The target was an acylphosphatase from Acetobacteraceae.

Target sequence: MIAKSLILTGRVQGVGFRDWMMVRARRLGLAGWVRNRRDGSLEALVAGDAPAVEELLRACRRGPPGAEVVTVTEDFAEPPVEPGFVKRPTAAVAGQG

Starting antibody Fv, numbered sequentially along each chain: VH: QVQLQQPGAELVKPGASVKMSCKASGYTFTNYNMTWVKQRPGQGLEWIGDIDADYGSTNYNEKFKSKATLTVDTSSSTAYMQLRSLTSEDSAVYYCARGNEYTEPNTPLKSYWGQGTSVTVSS VL: DIVLTQSPVSLAVSLGQRATISCRASESLLLTGYLFLYWYQQKPGQAPKLLIYRASNLASGIPARFSGSGSRTDFTLTIHPVEADDVATYYCQQKAKLPPTFGGGTKLEIK

Predicted structure:
Amino acid sequence: MIAKSLILTGRVQGVGFRDWMMVRARRLGLAGWVRNRRDGSLEALVAGDAPAVEELLRACRRGPPGAEVVTVTEDFAEPPVEPGFVKRPTAAVAGQG
Amino acid sequence: QVQLQQPGAELVKPGASVKMSCKASGYTFTNYNMTWVKQRPGQGLEWIGDIDADYGSTNYNEKFKSKATLTVDTSSSTAYMQLRSLTSEDSAVYYCARGNEYTEPNTPLKSYWGQGTSVTVSS
Amino acid sequence: DIVLTQSPVSLAVSLGQRATISCRASESLLLTGYLFLYWYQQKPGQAPKLLIYRASNLASGIPARFSGSGSRTDFTLTIHPVEADDVATYYCQQKAKLPPTFGGGTKLEIK
Repeated sequence: MIAKSLILTGRVQGVGFRDWMMVRARRLGLAGWVRNRRDGSLEALVAGDAPAVEELLRACRRGPPGAEVVTVTEDFAEPPVEPGFVKRPTAAVAGQG
Repeated sequence: QVQLQQPGAELVKPGASVKMSCKASGYTFTNYNMTWVKQRPGQGLEWIGDIDADYGSTNYNEKFKSKATLTVDTSSSTAYMQLRSLTSEDSAVYYCARGNEYTEPNTPLKSYWGQGTSVTVSS
Repeated sequence: DIVLTQSPVSLAVSLGQRATISCRASESLLLTGYLFLYWYQQKPGQAPKLLIYRASNLASGIPARFSGSGSRTDFTLTIHPVEADDVATYYCQQKAKLPPTFGGGTKLEIK
């Protein structure tokens, strides 16, 4: 059981990325959330079995059709409080709660 | 080594359909999206759409939604594009290209394109 | 759709000299700190070949005499020194907004 926070840059908004990630995360049994940030990046918290988290990370480097992912930055994080994987409202730049 | 193999030419009648292949080798097919591009003789390039080789989901240029259908067969590492209701406007070279903007640190991008399929629509 | 306008439509340059090709976008190509402008070379009967990605990054296997620069909407491909092998058509492409679009092309010839 591990948890990671993710920041994705590139053309990652307006391409169905959040729905795409939610579907894949739920299929992999992962908990967490995904949201857009106002600077155009995508932020996520992903928690679960280490191989499943790594599989989602590999998929995120590609992204859905129409995405152009340039970077994926990952850090260890605290697991989410809630079970399941959901979309969250748009947020400010990472670290602004 | 990465290769994308396309048939060289297709001669087809107006109103018919054609389905062309793009056979991938030299990499894990499901790790990359596949992009399709149209080029009419003496003209520029147009993006048709791309497809998730793992999941089969697609994203189309609105201009081509009623014209093109993208599919994949993961067991043969082959992407397909079908064009329907062919007219002379569809006479063009059609390329497949492996998509991916992400690279490992300090690794420059390299693009991989098929050599194109020349479709001629003639009565 | 974002329109890319290339200039000139064609140019002839002497061997060893500098070729400069312009691409202007109808909207900014800046997303998340990156400029989503790409340059391709295409020779007759061949697929396009990526030269420059994200405005200024040299693609794998491309000689350093190719370079790219620009900001938001105005972009330049520079070839210096021009060699005989550079006779081709050059296209810019944006990937900032769907659908990705291409410029109309610039033909380079040797004087």

Every structure and binding effect described here was computed, not measured.

The first candidate put arginine in place of heavy-chain Tyr102, and predicted affinity fell sharply. The tyrosine, in CDR-H3, had rested against target Arg61 and shared a backbone hydrogen bond with target Val69. The variant could not be placed reliably, so repulsion between the two arginines is only a plausible explanation.

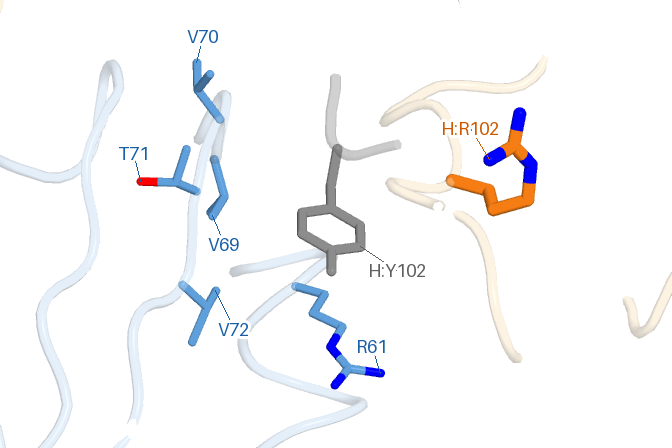
Arginine (orange) in place of heavy-chain Tyr102 (gray), laid onto the parent's pose, with target Arg61 and Val69 to Val72 in blue. Here and below, any dashes link polar atoms that lie close in one sampled model; a bond that most other predictions lack is treated as absent in the text.

Arginine in place of light-chain Leu98 pushed modelled binding far downward. This CDR-L3 leucine had lain against target Arg11 and Gly66. Again no dependable pose emerged, though a positive charge probably made a poor neighbor for that arginine.

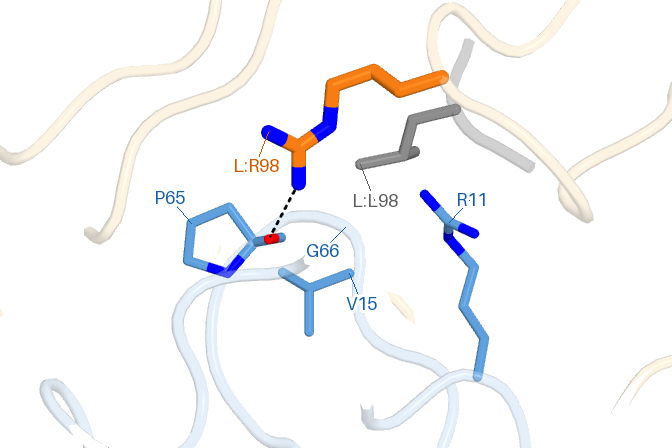
Arginine in place of light-chain Leu98, with target Arg11, Val15, Pro65 and Gly66.

Next to the parent sequence, the best design so far, a candidate with isoleucine in place of heavy-chain Thr58 and leucine in place of heavy-chain Tyr102 was predicted to bind about equally well. Position 58 only grazed target Pro65 either way. The leucine lost the backbone bond to target Val69 but leaned on target Arg61 and Arg62, hinting that an aromatic ring was dispensable. Neither replacement was kept.

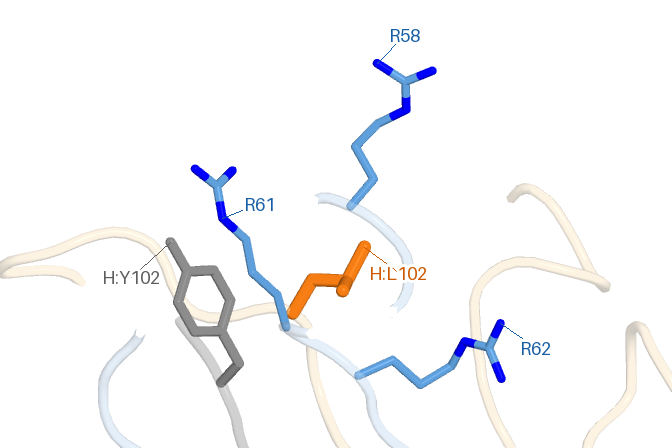
Leucine in place of heavy-chain Tyr102, with the parent laid onto the new pose beside target Arg58, Arg61 and Arg62.

Proline in place of heavy-chain Ile51, together with glycine in place of heavy-chain Tyr102, weakened predicted affinity. Position 51 remained at the fringe of target Pro65, glycine scarcely reached target Arg61, and heavy-chain Asp52 lost its salt bridge to target Arg24. Either the missing side chain or proline's constraint on CDR-H2 could have been responsible.

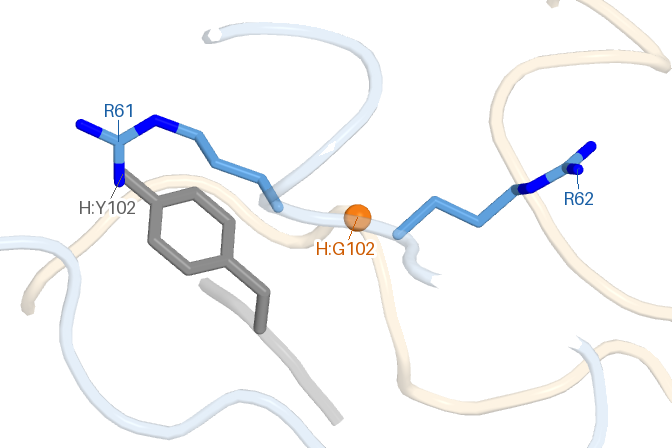
Glycine in place of heavy-chain Tyr102, with the parent laid onto the new pose beside target Arg61 and Arg62.

Tryptophan in place of heavy-chain Glu101 moved computed binding downward. The glutamate had pressed against target Glu68 despite their shared negative charge, but tryptophan found no lasting contact, and neighboring heavy-chain Tyr102 lost its backbone bond to target Val69. Relieving the repulsion apparently did not make up for a bulky ring without a partner.

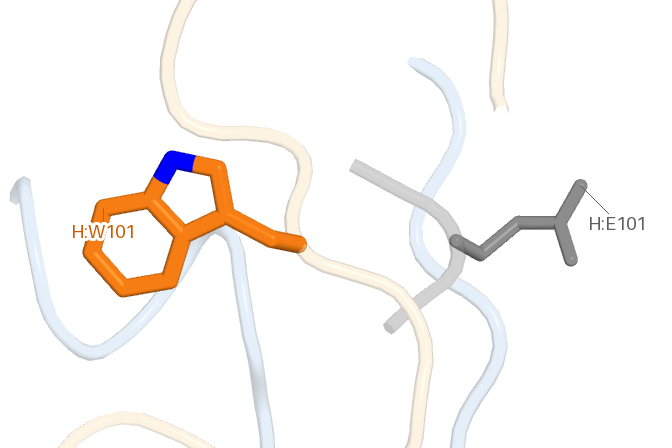
Tryptophan in place of heavy-chain Glu101, with the parent laid onto the new pose and no target residue near enough to draw.

With glutamate in place of heavy-chain Ser57, the antibody was expected to bind about as well as the parent sequence. Where serine had only brushed target Pro65, glutamate settled against it, hydrogen-bonded to target Trp20 and formed a salt bridge with target Arg24. The contacts did not explain the lack of gain, and serine stayed.

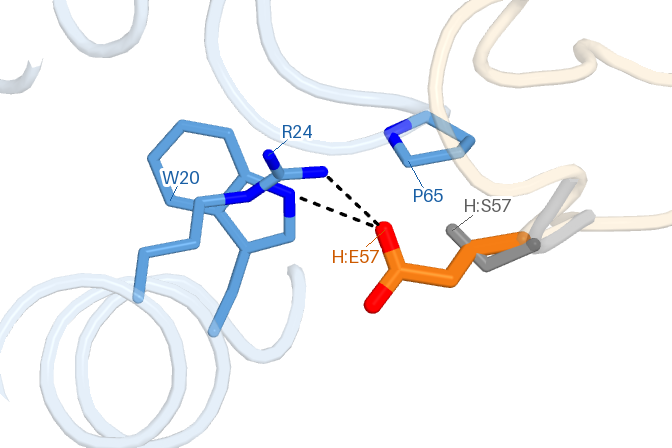
Glutamate in place of heavy-chain Ser57, with target Trp20, Arg24 and Pro65.

Glutamate in place of heavy-chain Asp54 left predicted affinity essentially as it was. The longer acid preserved the salt bridges to target Arg24 and Arg62 while approaching the like charge of target Glu55. Either acid seemed to suit this basic patch, and aspartate was retained.

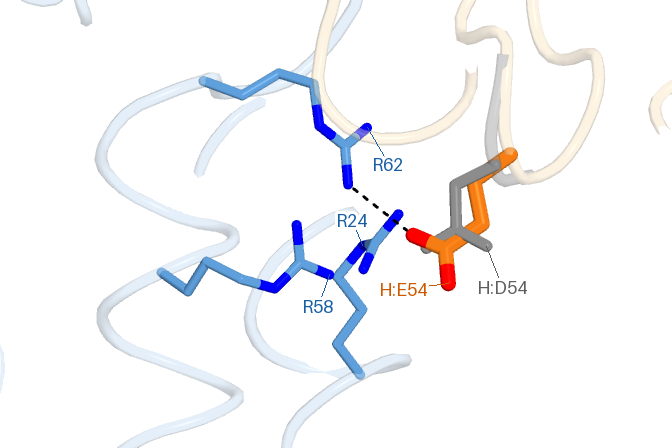
Glutamate in place of heavy-chain Asp54, with target Arg24, Arg58 and Arg62.

Alanine in place of heavy-chain Ile51, paired with tryptophan in place of heavy-chain Tyr102, hardly moved modelled binding. Alanine stayed peripheral, while tryptophan reproduced the tyrosine's contacts and also reached target Thr71. There appeared to be room for a larger ring, but the pair was not adopted.

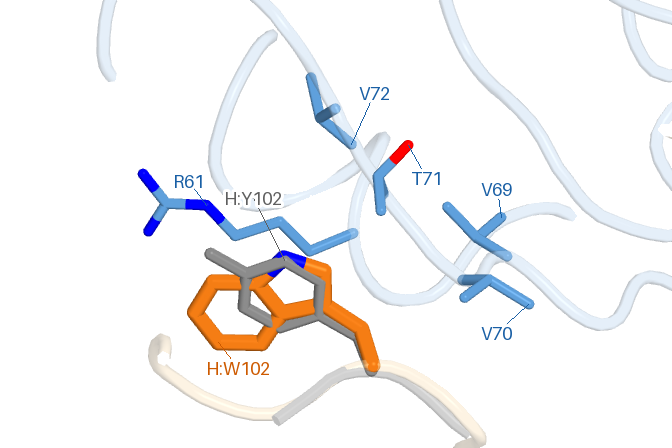
Tryptophan in place of heavy-chain Tyr102, with target Arg61 and Val69 to Val72.

Compared with the parent sequence, the candidate with isoleucine in place of light-chain Ala96 was predicted to bind far worse. Alanine had made only glancing contact with target Arg11, and the variant gave no trustworthy pose. A branched side chain may have crowded CDR-L3, although the contacts could not establish that.

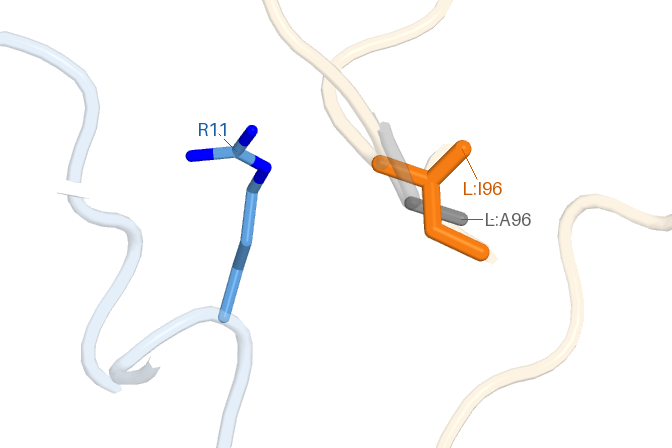
Isoleucine in place of light-chain Ala96, with target Arg11.

Glutamate in place of heavy-chain Asn59, together with aspartate in place of light-chain Pro100, improved predicted affinity. The glutamate still lay against target Pro65 and Gly66, though without asparagine's hydrogen bond to the backbone. The aspartate formed a salt bridge with target Arg11, which proline had hardly reached, while coming close to the like charge of target Glu68. Light-chain Lys95 gained a salt bridge to that same glutamate, and heavy-chain Asn33 and Asp52 added hydrogen bonds to target Pro64 and Trp20, respectively. Better charge pairing may have helped, but neither replacement was tested alone. Both entered the parent sequence.

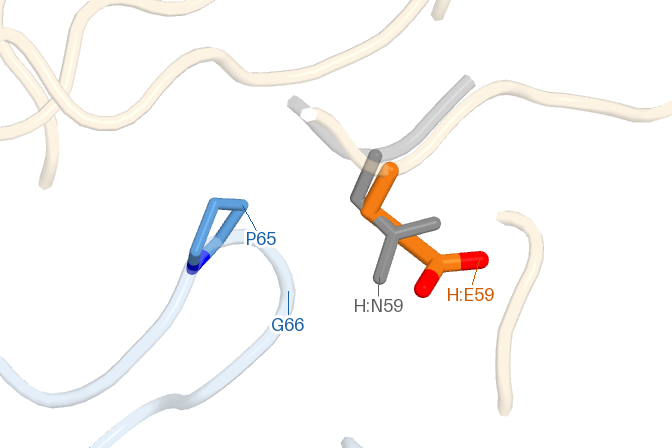
Glutamate in place of heavy-chain Asn59, with target Pro65 and Gly66.

Aspartate in place of light-chain Leu98 pushed computed binding downward. It traded leucine's packing against target Arg11 and Gly66 for a salt bridge to the arginine, and heavy-chain Asp50 and Glu59 also lost hold of the glycine. With both charges now having fared poorly here, leucine's nonpolar bulk seemed to be what mattered.

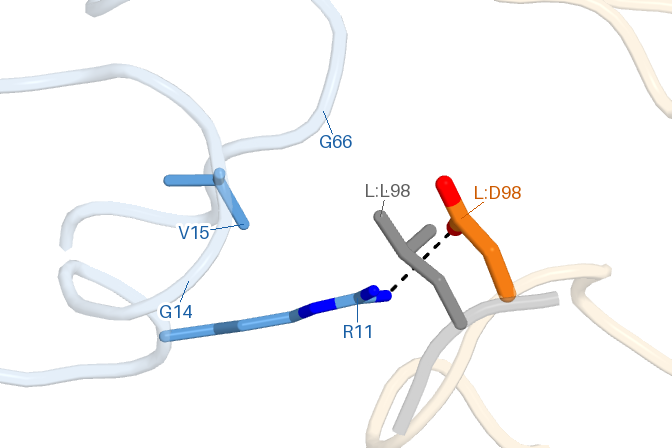
Aspartate in place of light-chain Leu98, with target Arg11, Gly14, Val15 and Gly66.

With phenylalanine in place of light-chain Lys95, predicted binding was far worse than for the parent sequence. The backbone hydrogen bond to target Arg11 survived, but the packing and salt bridge with target Glu68 disappeared. Farther off, heavy-chain Asp54 lost its salt bridge to target Arg62. New contacts between heavy-chain Asn100 and target Glu68 apparently could not compensate.

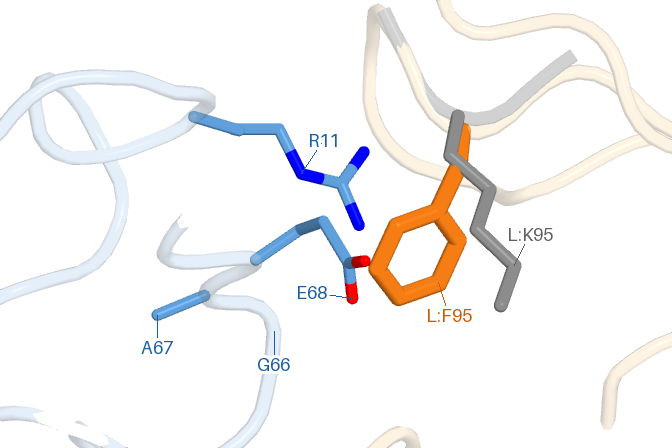
Phenylalanine in place of light-chain Lys95, with target Arg11, Gly66, Ala67 and Glu68.

Leucine in place of heavy-chain Tyr102, this time alone, left modelled affinity about the same. In this parent the tyrosine had touched target Arg61 and Thr71, whereas leucine touched target Arg61 and Val70 and made a backbone bond with the arginine. A sizable uncharged side chain again seemed sufficient, and tyrosine stayed.

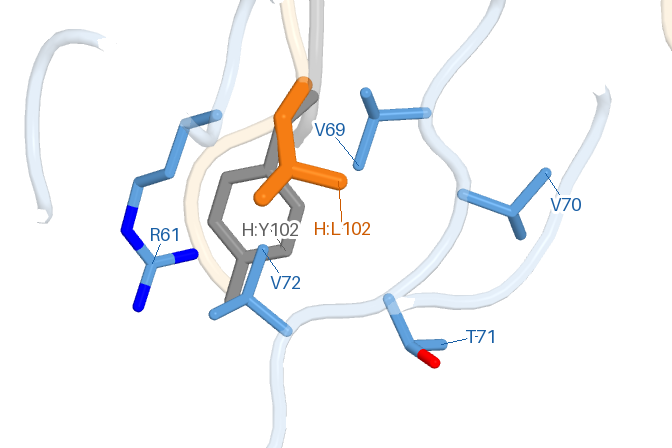
Leucine in place of heavy-chain Tyr102, with target Arg61 and Val69 to Val72.

Alanine in place of light-chain Lys95 sent predicted binding downward. It kept the backbone bond to target Arg11, and the only contacts lost were the packing and salt bridge with target Glu68. Since small and large neutral residues both fell short, lysine's charge probably mattered, with phenylalanine's bulk perhaps costing extra.

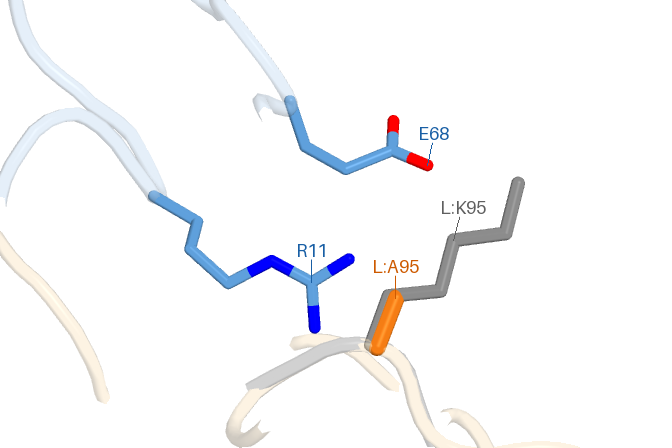
Alanine in place of light-chain Lys95, with target Arg11 and Glu68.

Next to the parent sequence, the candidate with asparagine in place of light-chain Thr32 was predicted to bind better. Threonine, in CDR-L1, had sat against target Thr9 and Gly40 and hydrogen-bonded to the backbone of target Gly10. Asparagine kept those contacts, packed against Gly10 too and added a bond to the backbone of target Asp39, while light-chain Tyr34 gained one to target Thr9. Its amide, able to donate and accept hydrogen bonds, probably suited these exposed stretches of backbone. The replacement was carried forward.

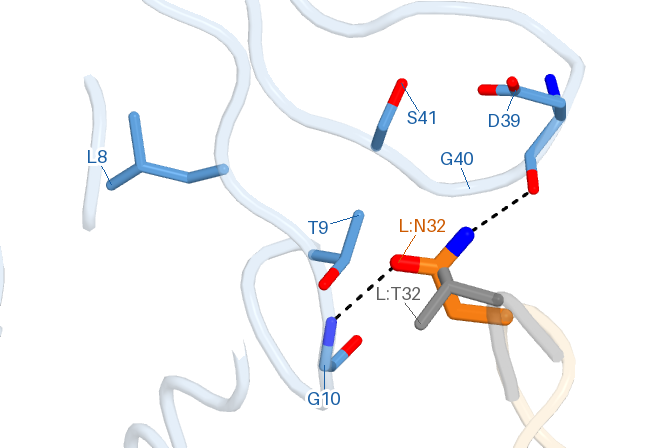
Asparagine in place of light-chain Thr32, with target Leu8 to Gly10 and Asp39 to Ser41.

Isoleucine in place of heavy-chain Glu101 improved computed affinity. The acid beside target Glu68 was gone, and isoleucine lay against target Arg61 and Arg62, whose long side chains offer nonpolar surface as well as charge. Heavy-chain Asn100 now hydrogen-bonded to target Glu68, and heavy-chain Tyr102 switched its backbone bond from target Val69 to Arg61. Tryptophan had also removed the charge, in an earlier parent, so the gain likely depended on fit as well. Isoleucine joined the parent sequence.

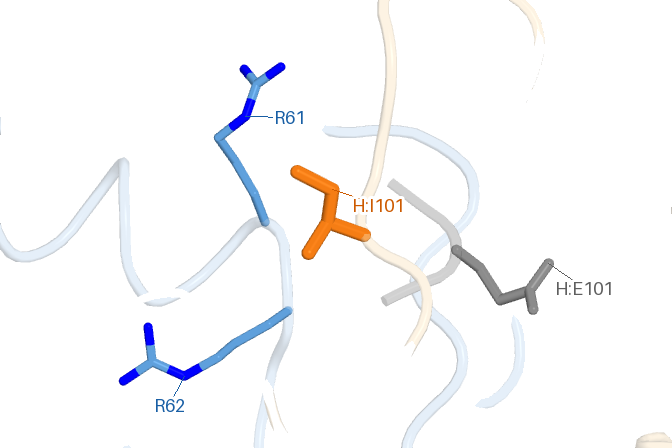
Isoleucine in place of heavy-chain Glu101, with the parent laid onto the new pose beside target Arg61 and Arg62.

Glutamate in place of heavy-chain Ser57, combined with arginine in place of light-chain Leu98, drove modelled binding steeply downward. The glutamate again engaged target Trp20, Arg24 and Pro65. The arginine bonded to the backbone of target Pro65, but gave up leucine's contact with target Gly66 and brought a positive charge beside target Arg11. Heavy-chain Asn33, Asp50 and Asp54 each lost a polar contact. The earlier single replacements pointed to arginine as the likelier cause, and neither was kept.

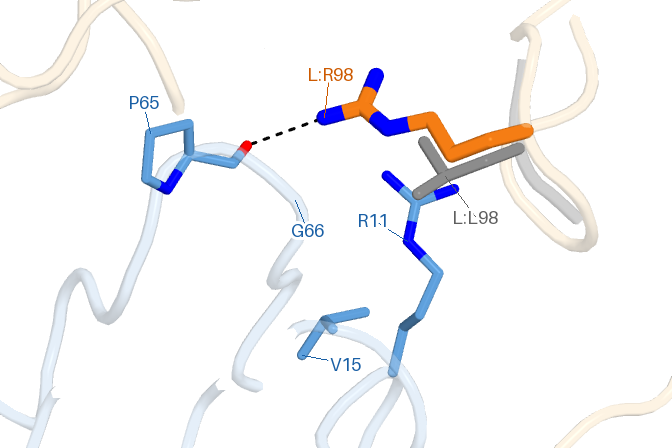
Arginine in place of light-chain Leu98, with target Arg11, Val15, Pro65 and Gly66.

The best design overall carried heavy-chain Glu59 and Ile101 with light-chain Asn32 and Asp100. It was predicted to bind far better than the starting antibody, through a confidently modelled interface.

Final sequence: VH: QVQLQQPGAELVKPGASVKMSCKASGYTFTNYNMTWVKQRPGQGLEWIGDIDADYGSTEYNEKFKSKATLTVDTSSSTAYMQLRSLTSEDSAVYYCARGNIYTEPNTPLKSYWGQGTSVTVSS VL: DIVLTQSPVSLAVSLGQRATISCRASESLLLNGYLFLYWYQQKPGQAPKLLIYRASNLASGIPARFSGSGSRTDFTLTIHPVEADDVATYYCQQKAKLPDTFGGGTKLEIK

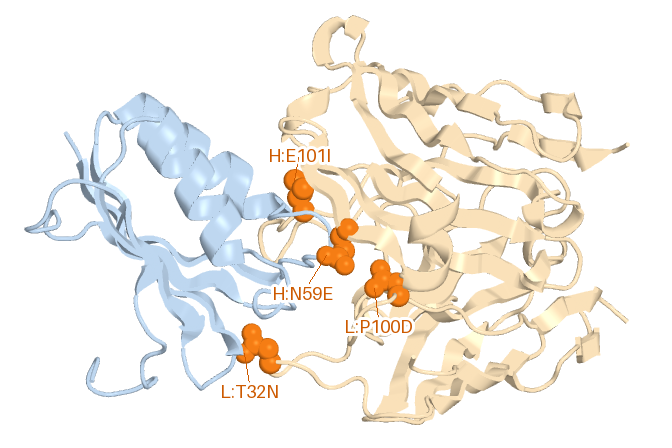
The final complex, with the target in pale blue, the antibody in pale orange and side chains that differ from the start as orange spheres.

On the light chain, the predictions favored a lysine at 95 to pair with target Glu68, a nonpolar leucine at 98 against target Arg11 and Gly66, and an asparagine at 32 to bond with the target's backbone. Light-chain Asp100, facing target Arg11, was favored as part of a pair with heavy-chain Glu59. On the heavy chain, they favored isoleucine at 101 and a sizable uncharged residue at 102, both against target Arg61. The acids at heavy-chain 52 and 54 remained as partners for the basic patch around target Arg24 and Arg62.

The predictions argued against arginine at heavy-chain 102, tryptophan at heavy-chain 101, either charge at light-chain 98, isoleucine at light-chain 96 and giving up light-chain Lys95, as well as the combination of heavy-chain Pro51 and Gly102. Although this site was rich in arginine, an extra salt bridge did not by itself raise predicted affinity: the favored designs matched the target's charges while keeping uncharged side chains packed against those arginines.